# Mutations at the interface between a nanobody and ClpP

The target was a sequence from *Bacillus thuringiensis* ClpP, the proteolytic subunit of the Clp protease. Its site comprised a helical stretch rich in hydrophobic side chains, together with nearby loops.

Target sequence: MTVKIDVKGPIISNDEAWIYDWFEMDATSPGKITKQLDNANSEDLIVSINSPGGYVDEGSEIYTALKNYSGHVEVQIVGLAASAASVIAMAGDKVRNCINQ

Starting nanobody (VHH): QVQLQESGGGLVQAGGSLRLSCAASGTIFRIYIMGWYRQAPGKERELVASILSGGRTKYADSVKGRFTISRDNAKNTVYLQMNSLKPEDTAVYYCAVLVESSEYPGLYSAYWGQGTQVTVSS

Predicted starting complex, target first:
């Protein structure tokens, strides 16, 4: 089975996630990602990225979480992967540029 | 580096009105969105109303037709006019903002206030 994870919008801290949710804006926090990884049961992942980046420390935390994940990780860049998001993209065992997919 | 100052809460009888204000001060390039959320004891936080810099508004279903949000971009201030208040509106009301970064387009900084108590008696 393949589990899909989205990295969309700014890379933000866990402390800020609630406010983005309430304004209905896309954002990605380390806690959101690690919760999804904990539930993925070592299944293969597709990580879809469309992000301008954000906080470097949070991006590095997400990178490390993906790198330590036991299943296969395919990163699909479906828009932009800039700044901290480009660091996250490098965690994939396979990386594809999937613009228009 | 942004401080939010809320005012206008208090005790009011059902059917009454209150007007909340929230002024943002400090180092501010441009506020993208301003809004109000509320939390009653033992309940989850609830978005009440929000307003974009261009004036587009959004309201929770529970307050539509009774509450009006507005903003003064020159003063970095958001207002919530609350009419036809009900006991169910009793909560601490919080102001929240997303401030645009001048250096990194598409990135924001989030701030929220300490809250102001609104109590609606029957």
């Amino acid at each position: 089975m393949t589990v899909k994870i989205d990295v969309k919008g700014p890379i933000i801290s866990n402390d800020e996630a609630w406010i983005y949710d309430w304004f209905e804006m896309d954002a990605t926090s380390p806690g959101k990602i690690t919760k999804q990884l904990d539930n993925a049961n070592s299944e293969d992942l597709i990580v879809s990225i469309n992000s301008p980046g954000g906080y470097v420390d949070e991006g590095s935390e997400i990178y490390t979480a993906l790198k330590n994940y036991s299943g296969h990780v395919e990163v699909q860049i479906v828009g932009l992967a800039a700044s901290a998001a480009s660091v996250i993209a490098m965690a994939g065992d396979k990386v594809r540029n999937c613009i228009n997919q | 580096q942004v401080q939010l100052q809320e005012s206008g809460g208090g005790l009011v009888q059902a059917g009454g009105s209150l007007r909340l204000s929230c002024a943002a001060s400090g180092t501010i390039f441009r506020i993208y969105i301003m809004g109000w959320y509320r939390q009653a004891p033992g309940k989850e936080r609830e978005l009440v109303a929000s307003i974009l810099s261009g004036g587009r508004t959004k309201y929770a279903d529970s307050v539509k037709g009774r509450f009006t949000i507005s903003r003064d971009n020159a003063k970095n201030t958001v207002y919530l006019q609350m009419n036809s208040l009900k006991p169910e509106d009793t909560a601490v009301y919080y102001c929240a903002v997303l401030v645009e970064s001048s250096e990194y387009p598409g990135l924001y900084s989030a701030y929220w206030g300490q809250g102001t108590q609104v109590t609606v008696s029957s």

Numbering is sequential along each chain and follows no antibody scheme. The target's helical stretch included E16, W18, I19, Y20, W22 and F23, while its loops supplied P10, E24, M25, P52 to Y55, and S83. All structures and binding outcomes here are predictions, with no measurements behind them. Each candidate was made from, and compared with, the best design so far, termed the reference. All mutations were in the nanobody.

## Y32W/V97I/Y108W

The model suggested that Y32W/V97I/Y108W hindered recognition of the target. In the reference, Y32 of CDR1 lay against target M25. In CDR3, Y108 met target Y20 and M25, while V97 had no stable partner. All three side chains grew, but the candidate could not be placed reliably, leaving the cause unresolved.

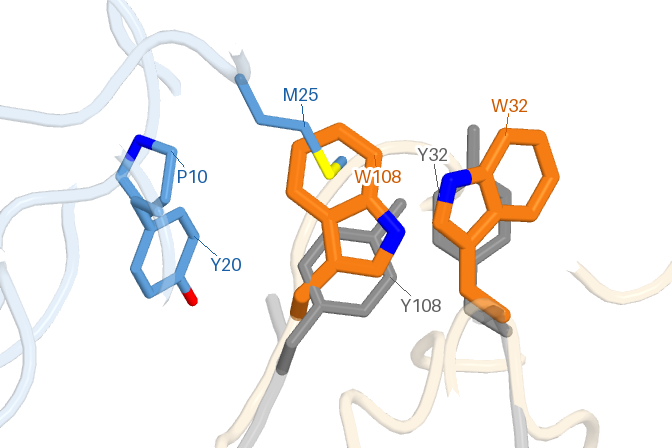
Y108W and Y32W near target P10, Y20 and M25, with old side chains gray, new ones orange and target residues blue. Dashes in these pictures mark polar contacts in a single prediction; the discussion ignores those that don't recur across predictions.

## V97I/L98V

The V97I/L98V mutant was expected to bind less avidly than the reference. L98 of CDR3 had nestled among target I19, Y20, F23 and M25. The shorter valine may have underfilled this hydrophobic patch, although no dependable complex emerged to show it.

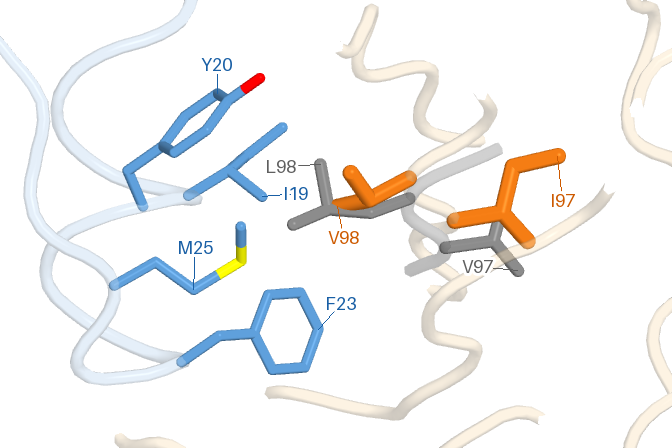
L98V and V97I near target I19, Y20, F23 and M25.

## V97I/L98V/S109R

For V97I/L98V/S109R, the prediction was reduced binding. The additional mutation put arginine at a CDR3 position that had lacked a lasting target contact. It did not rescue the preceding pair, and the binding geometry remained uncertain.

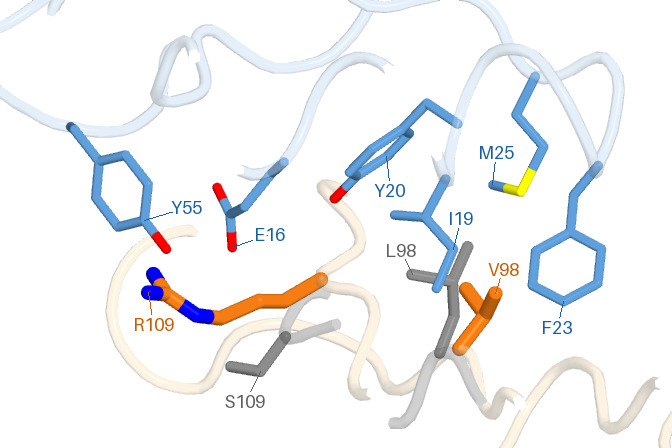
L98V and S109R, overlaid on the reference pose, near target I19, Y20, F23, M25 and Y55.

## I33L/V97I/Y111T

Predicted binding strength for I33L/V97I/Y111T was lower than for the reference. I33 of CDR1 had rested on target F23, and Y111 of CDR3 had grazed target I19. Altered branching or the lost ring could have mattered, but no trustworthy structure distinguished these possibilities.

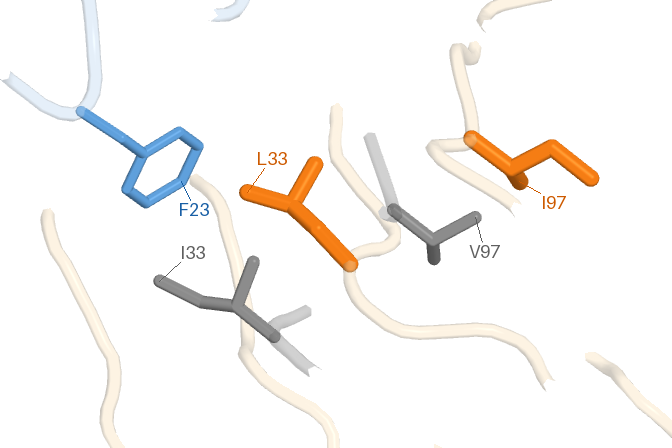
I33L and V97I beside target F23.

## A96H/L98D/L107K

Modelling suggested that A96H/L98D/L107K greatly hindered recognition. Within CDR3, A96 had brushed target I19 and F23, L98 had occupied the hydrophobic patch, and L107 had covered target P10 and G54. No reliable arrangement was found, plausibly because burying polar or charged groups on these surfaces carries a desolvation cost.

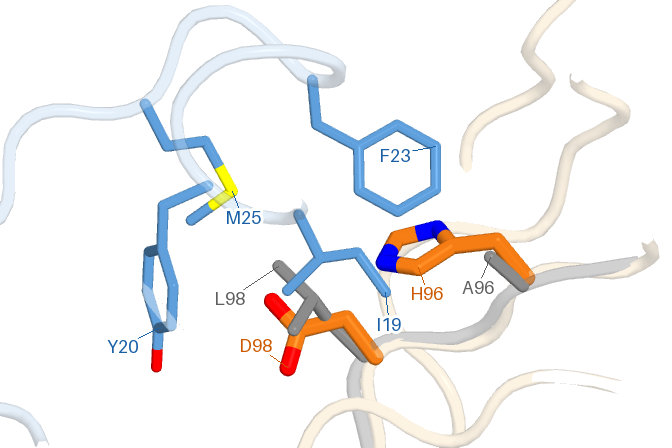
L98D and A96H, overlaid on the reference pose, near target I19, Y20, F23 and M25.

## I33G/Y104R/Y108W

The I33G/Y104R/Y108W mutant was expected to bind far more avidly, and became the reference. G33 only skimmed target F23, but nanobody Y32 and L52 now packed against that ring, suggesting that removing the isoleucine let it settle closer. W108 kept the contact with target M25 and exchanged packing on target Y20 for a backbone hydrogen bond to it. Position 104 of CDR3, previously unengaged, lightly reached target G54 and S83 as arginine. In the framework, L47 gained contact with target W18 as W112 lost it. No single mutation could be credited.

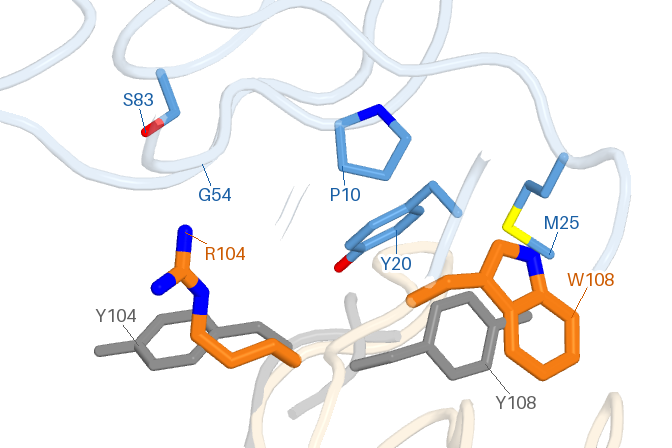
Y108W and Y104R near target P10, Y20, M25, G54 and S83.

## S50L/A96I/S109F

The prediction for S50L/A96I/S109F was weaker binding. L50 of CDR2 met target W22 and F23, as serine had. I96 pressed on the same rings, which alanine had only grazed, and F109 reached target Y55. However, nanobody L47, L98 and L107 lost target W18, I19 and P10, respectively, although L107 gained P52. Added bulk beside the rings may have displaced the nanobody.

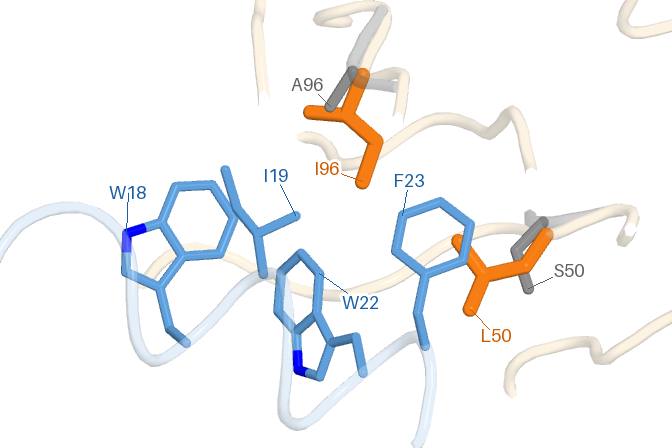
A96I and S50L near target W18, I19, W22 and F23.

## Y32L/S50F/V97L

Computed binding strength for Y32L/S50F/V97L fell far below that of the reference. Y32 had lain against target F23 and M25, S50 against W22 and F23, and V97 marginally against F23. The candidate had no well-defined placement, but losing the ring at 32 and crowding position 50 were both plausible causes.

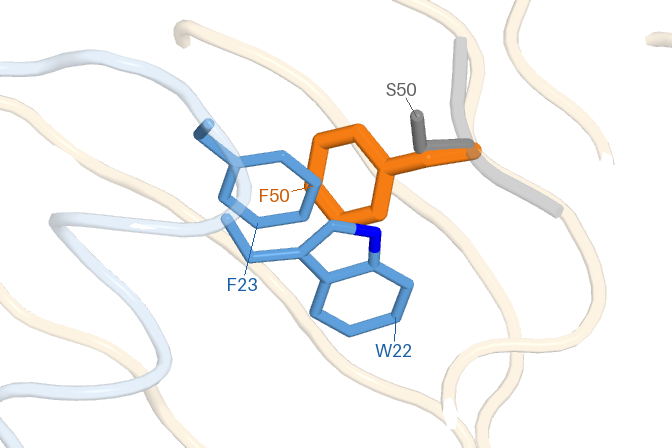
S50F, overlaid on the reference pose, beside target W22 and F23.

## Y32M/S50H

The model indicated that Y32M/S50H severely impaired recognition. M32 retained target M25 but lost F23. H50 kept the serine's packing and added hydrogen bonds to target W22, yet nanobody K58 lost its own bond to that residue's backbone, and L98 lost target I19. The new hydrogen bonds apparently did not repay what was given up.

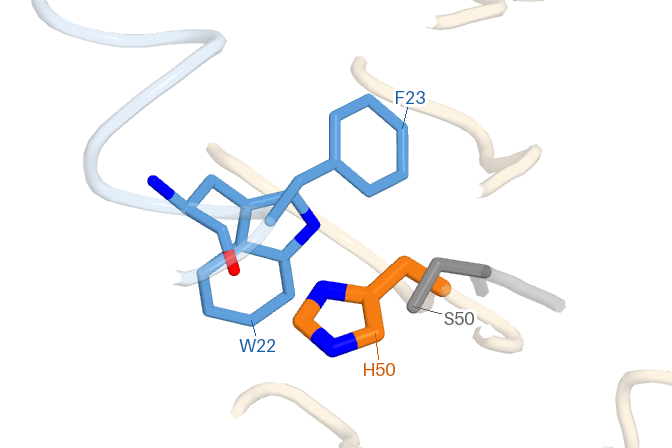
S50H beside target W22 and F23.

## K58L/L98R/A110S

The K58L/L98R/A110S mutant was expected to bind far less avidly than the reference. K58 of CDR2 had formed a salt bridge with target E24 and a hydrogen bond to the W22 backbone, neither of which a leucine side chain can make. L98R brought charge to the hydrophobic patch, while A110S added a hydroxyl where CDR3 met target I19 and Y20. Without a credible complex, each remained a possible cause.

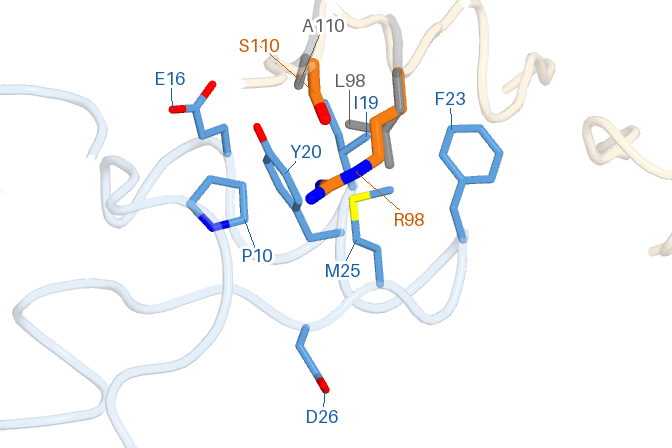
L98R and A110S, overlaid on the reference pose, near target I19, Y20, F23 and M25.

## G33K/L107S/S109A

For G33K/L107S/S109A, the prediction was sharply reduced binding. Lysine restored bulk beside target F23, serine replaced the leucine covering target P10 and G54, and alanine removed a hydroxyl near target Y20. Crowding and lost hydrophobic contact could only be inferred, since the candidate's orientation was uncertain.

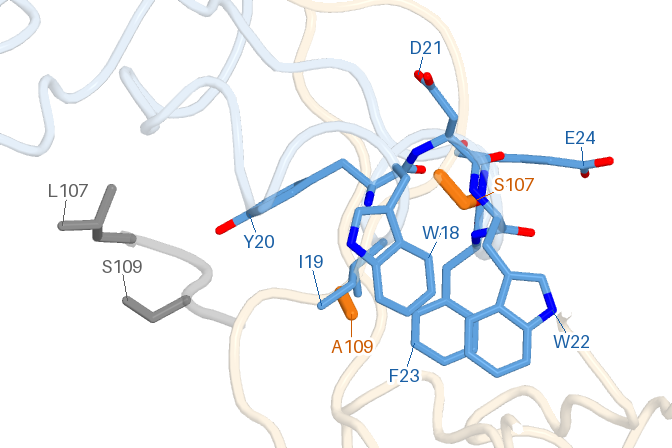
L107S and S109A, overlaid on the reference pose, with target residues W18 to E24.

## S109R

Predicted binding strength for S109R was higher, and this candidate became the reference. Serine had only brushed target Y20, whereas arginine lay against target Y55. Its long chain and flat guanidinium group suit an aromatic face, and probably extended the interface onto this loop.

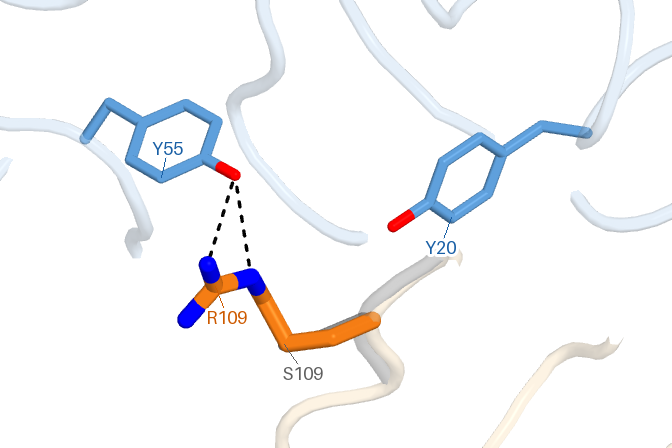
S109R near target Y20 and Y55.

## R109F

The model suggested that R109F left recognition essentially unchanged, and arginine was retained. Phenylalanine also rested on target Y55, implying that packing mattered more here than charge. Nanobody L107 shifted from target P10 to P52 and G53, and W112 lost target E16.

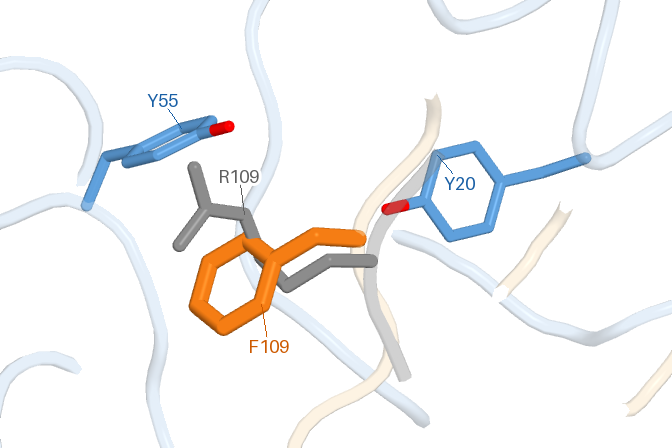
R109F near target Y20 and Y55.

## L98Y

The L98Y mutant was expected to bind much less avidly than the reference. Tyrosine still met target Y20, F23 and M25, but not I19. Nanobody Y32 lost target F23, L107 lost target G54, and W108 lost its backbone hydrogen bond to target Y20. The larger ring seemed to disturb the fit of its neighbours.

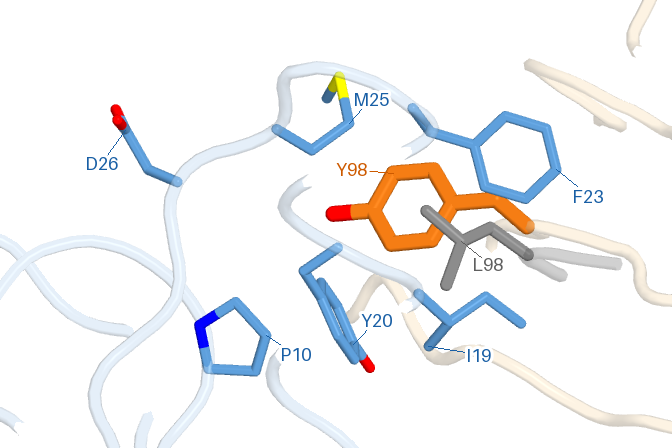
L98Y among target I19, Y20, F23 and M25.

## G33Q

The prediction for G33Q was a large loss of binding. Glycine had sat just within reach of target F23, and with glutamine no convincing complex formed. This isolated mutation suggested that position 33 needed either empty space for that ring or glycine's backbone freedom.

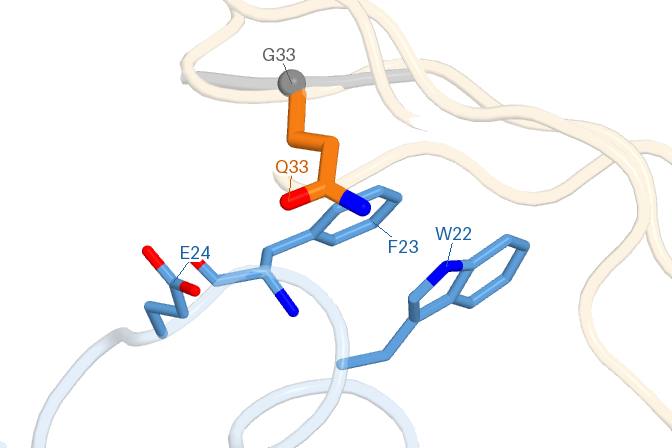
G33Q, overlaid on the reference pose, near target W22, F23 and E24.

## Y32W/V97I

Computed binding strength for Y32W/V97I exceeded that of the reference, and both mutations were carried forward. W32 stayed against target M25 and traded packing on F23 for a hydrogen bond to its backbone. I97, like valine, only grazed target F23. The contacts pointed to W32, but the mutations were not separated. The same pair had fared poorly alongside Y108W in the starting design, so its benefit probably depended on the surrounding sequence.

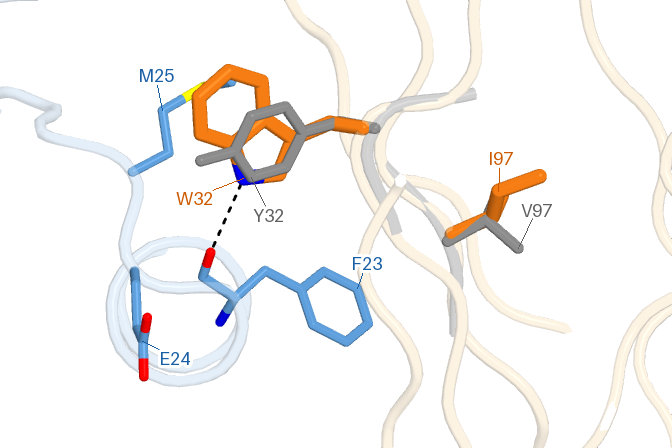
Y32W and V97I near target F23, E24 and M25.

## W108Y/R109T

Modelling suggested that W108Y/R109T strongly hindered recognition. Y108 preserved the backbone hydrogen bond to target Y20 and packed against Y20 and M25, but the short T109 scarcely reached target Y55 or Y20. Nanobody A110 lost its packing and hydrogen bond with target Y20, and K58 its bond to target W22. The smaller side chains may together have loosened the wider interface.

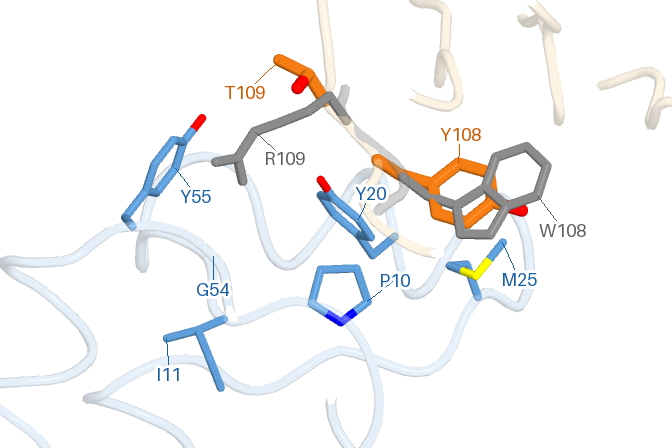
W108Y and R109T near target P10, Y20, M25 and Y55.

## The final design and the target's preferences

The best design carried Y32W/I33G/V97I/Y104R/Y108W/S109R. It was predicted to bind far better than the starting nanobody, through a confidently modelled interface.

Final sequence: QVQLQESGGGLVQAGGSLRLSCAASGTIFRIWGMGWYRQAPGKERELVASILSGGRTKYADSVKGRFTISRDNAKNTVYLQMNSLKPEDTAVYYCAILVESSERPGLWRAYWGQGTQVTVSS

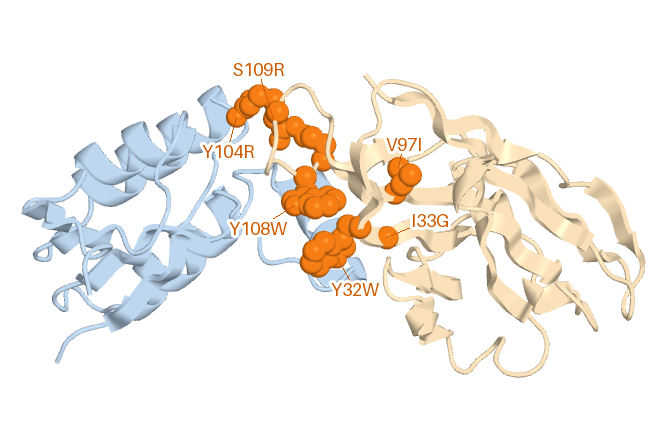
The final complex, with the target pale blue, the nanobody pale orange and side chains differing from the start as orange spheres.

The predictions favored a close hydrophobic fit around target Y20, W22, F23 and M25, provided by nanobody leucine at 98, glycine at 33, small residues at 50, 96 and 110, and, in that setting, tryptophans at 32 and 108. Along the target's loops, they favored leucine at 107 against P10 and G54, and arginine or phenylalanine at 109 against Y55. Nanobody R56 and K58 paired with target E24, while framework Y37, R45, L47 and W112 covered the helical stretch.

The clearest mutations to avoid, each tested alone, were L98Y and G33Q. The predictions also disfavored candidates that shortened or charged position 98, enlarged 50, removed the ring at 32 or the lysine at 58, made 107 polar, or shrank 108 and 109, although these lessons rested on combined mutations.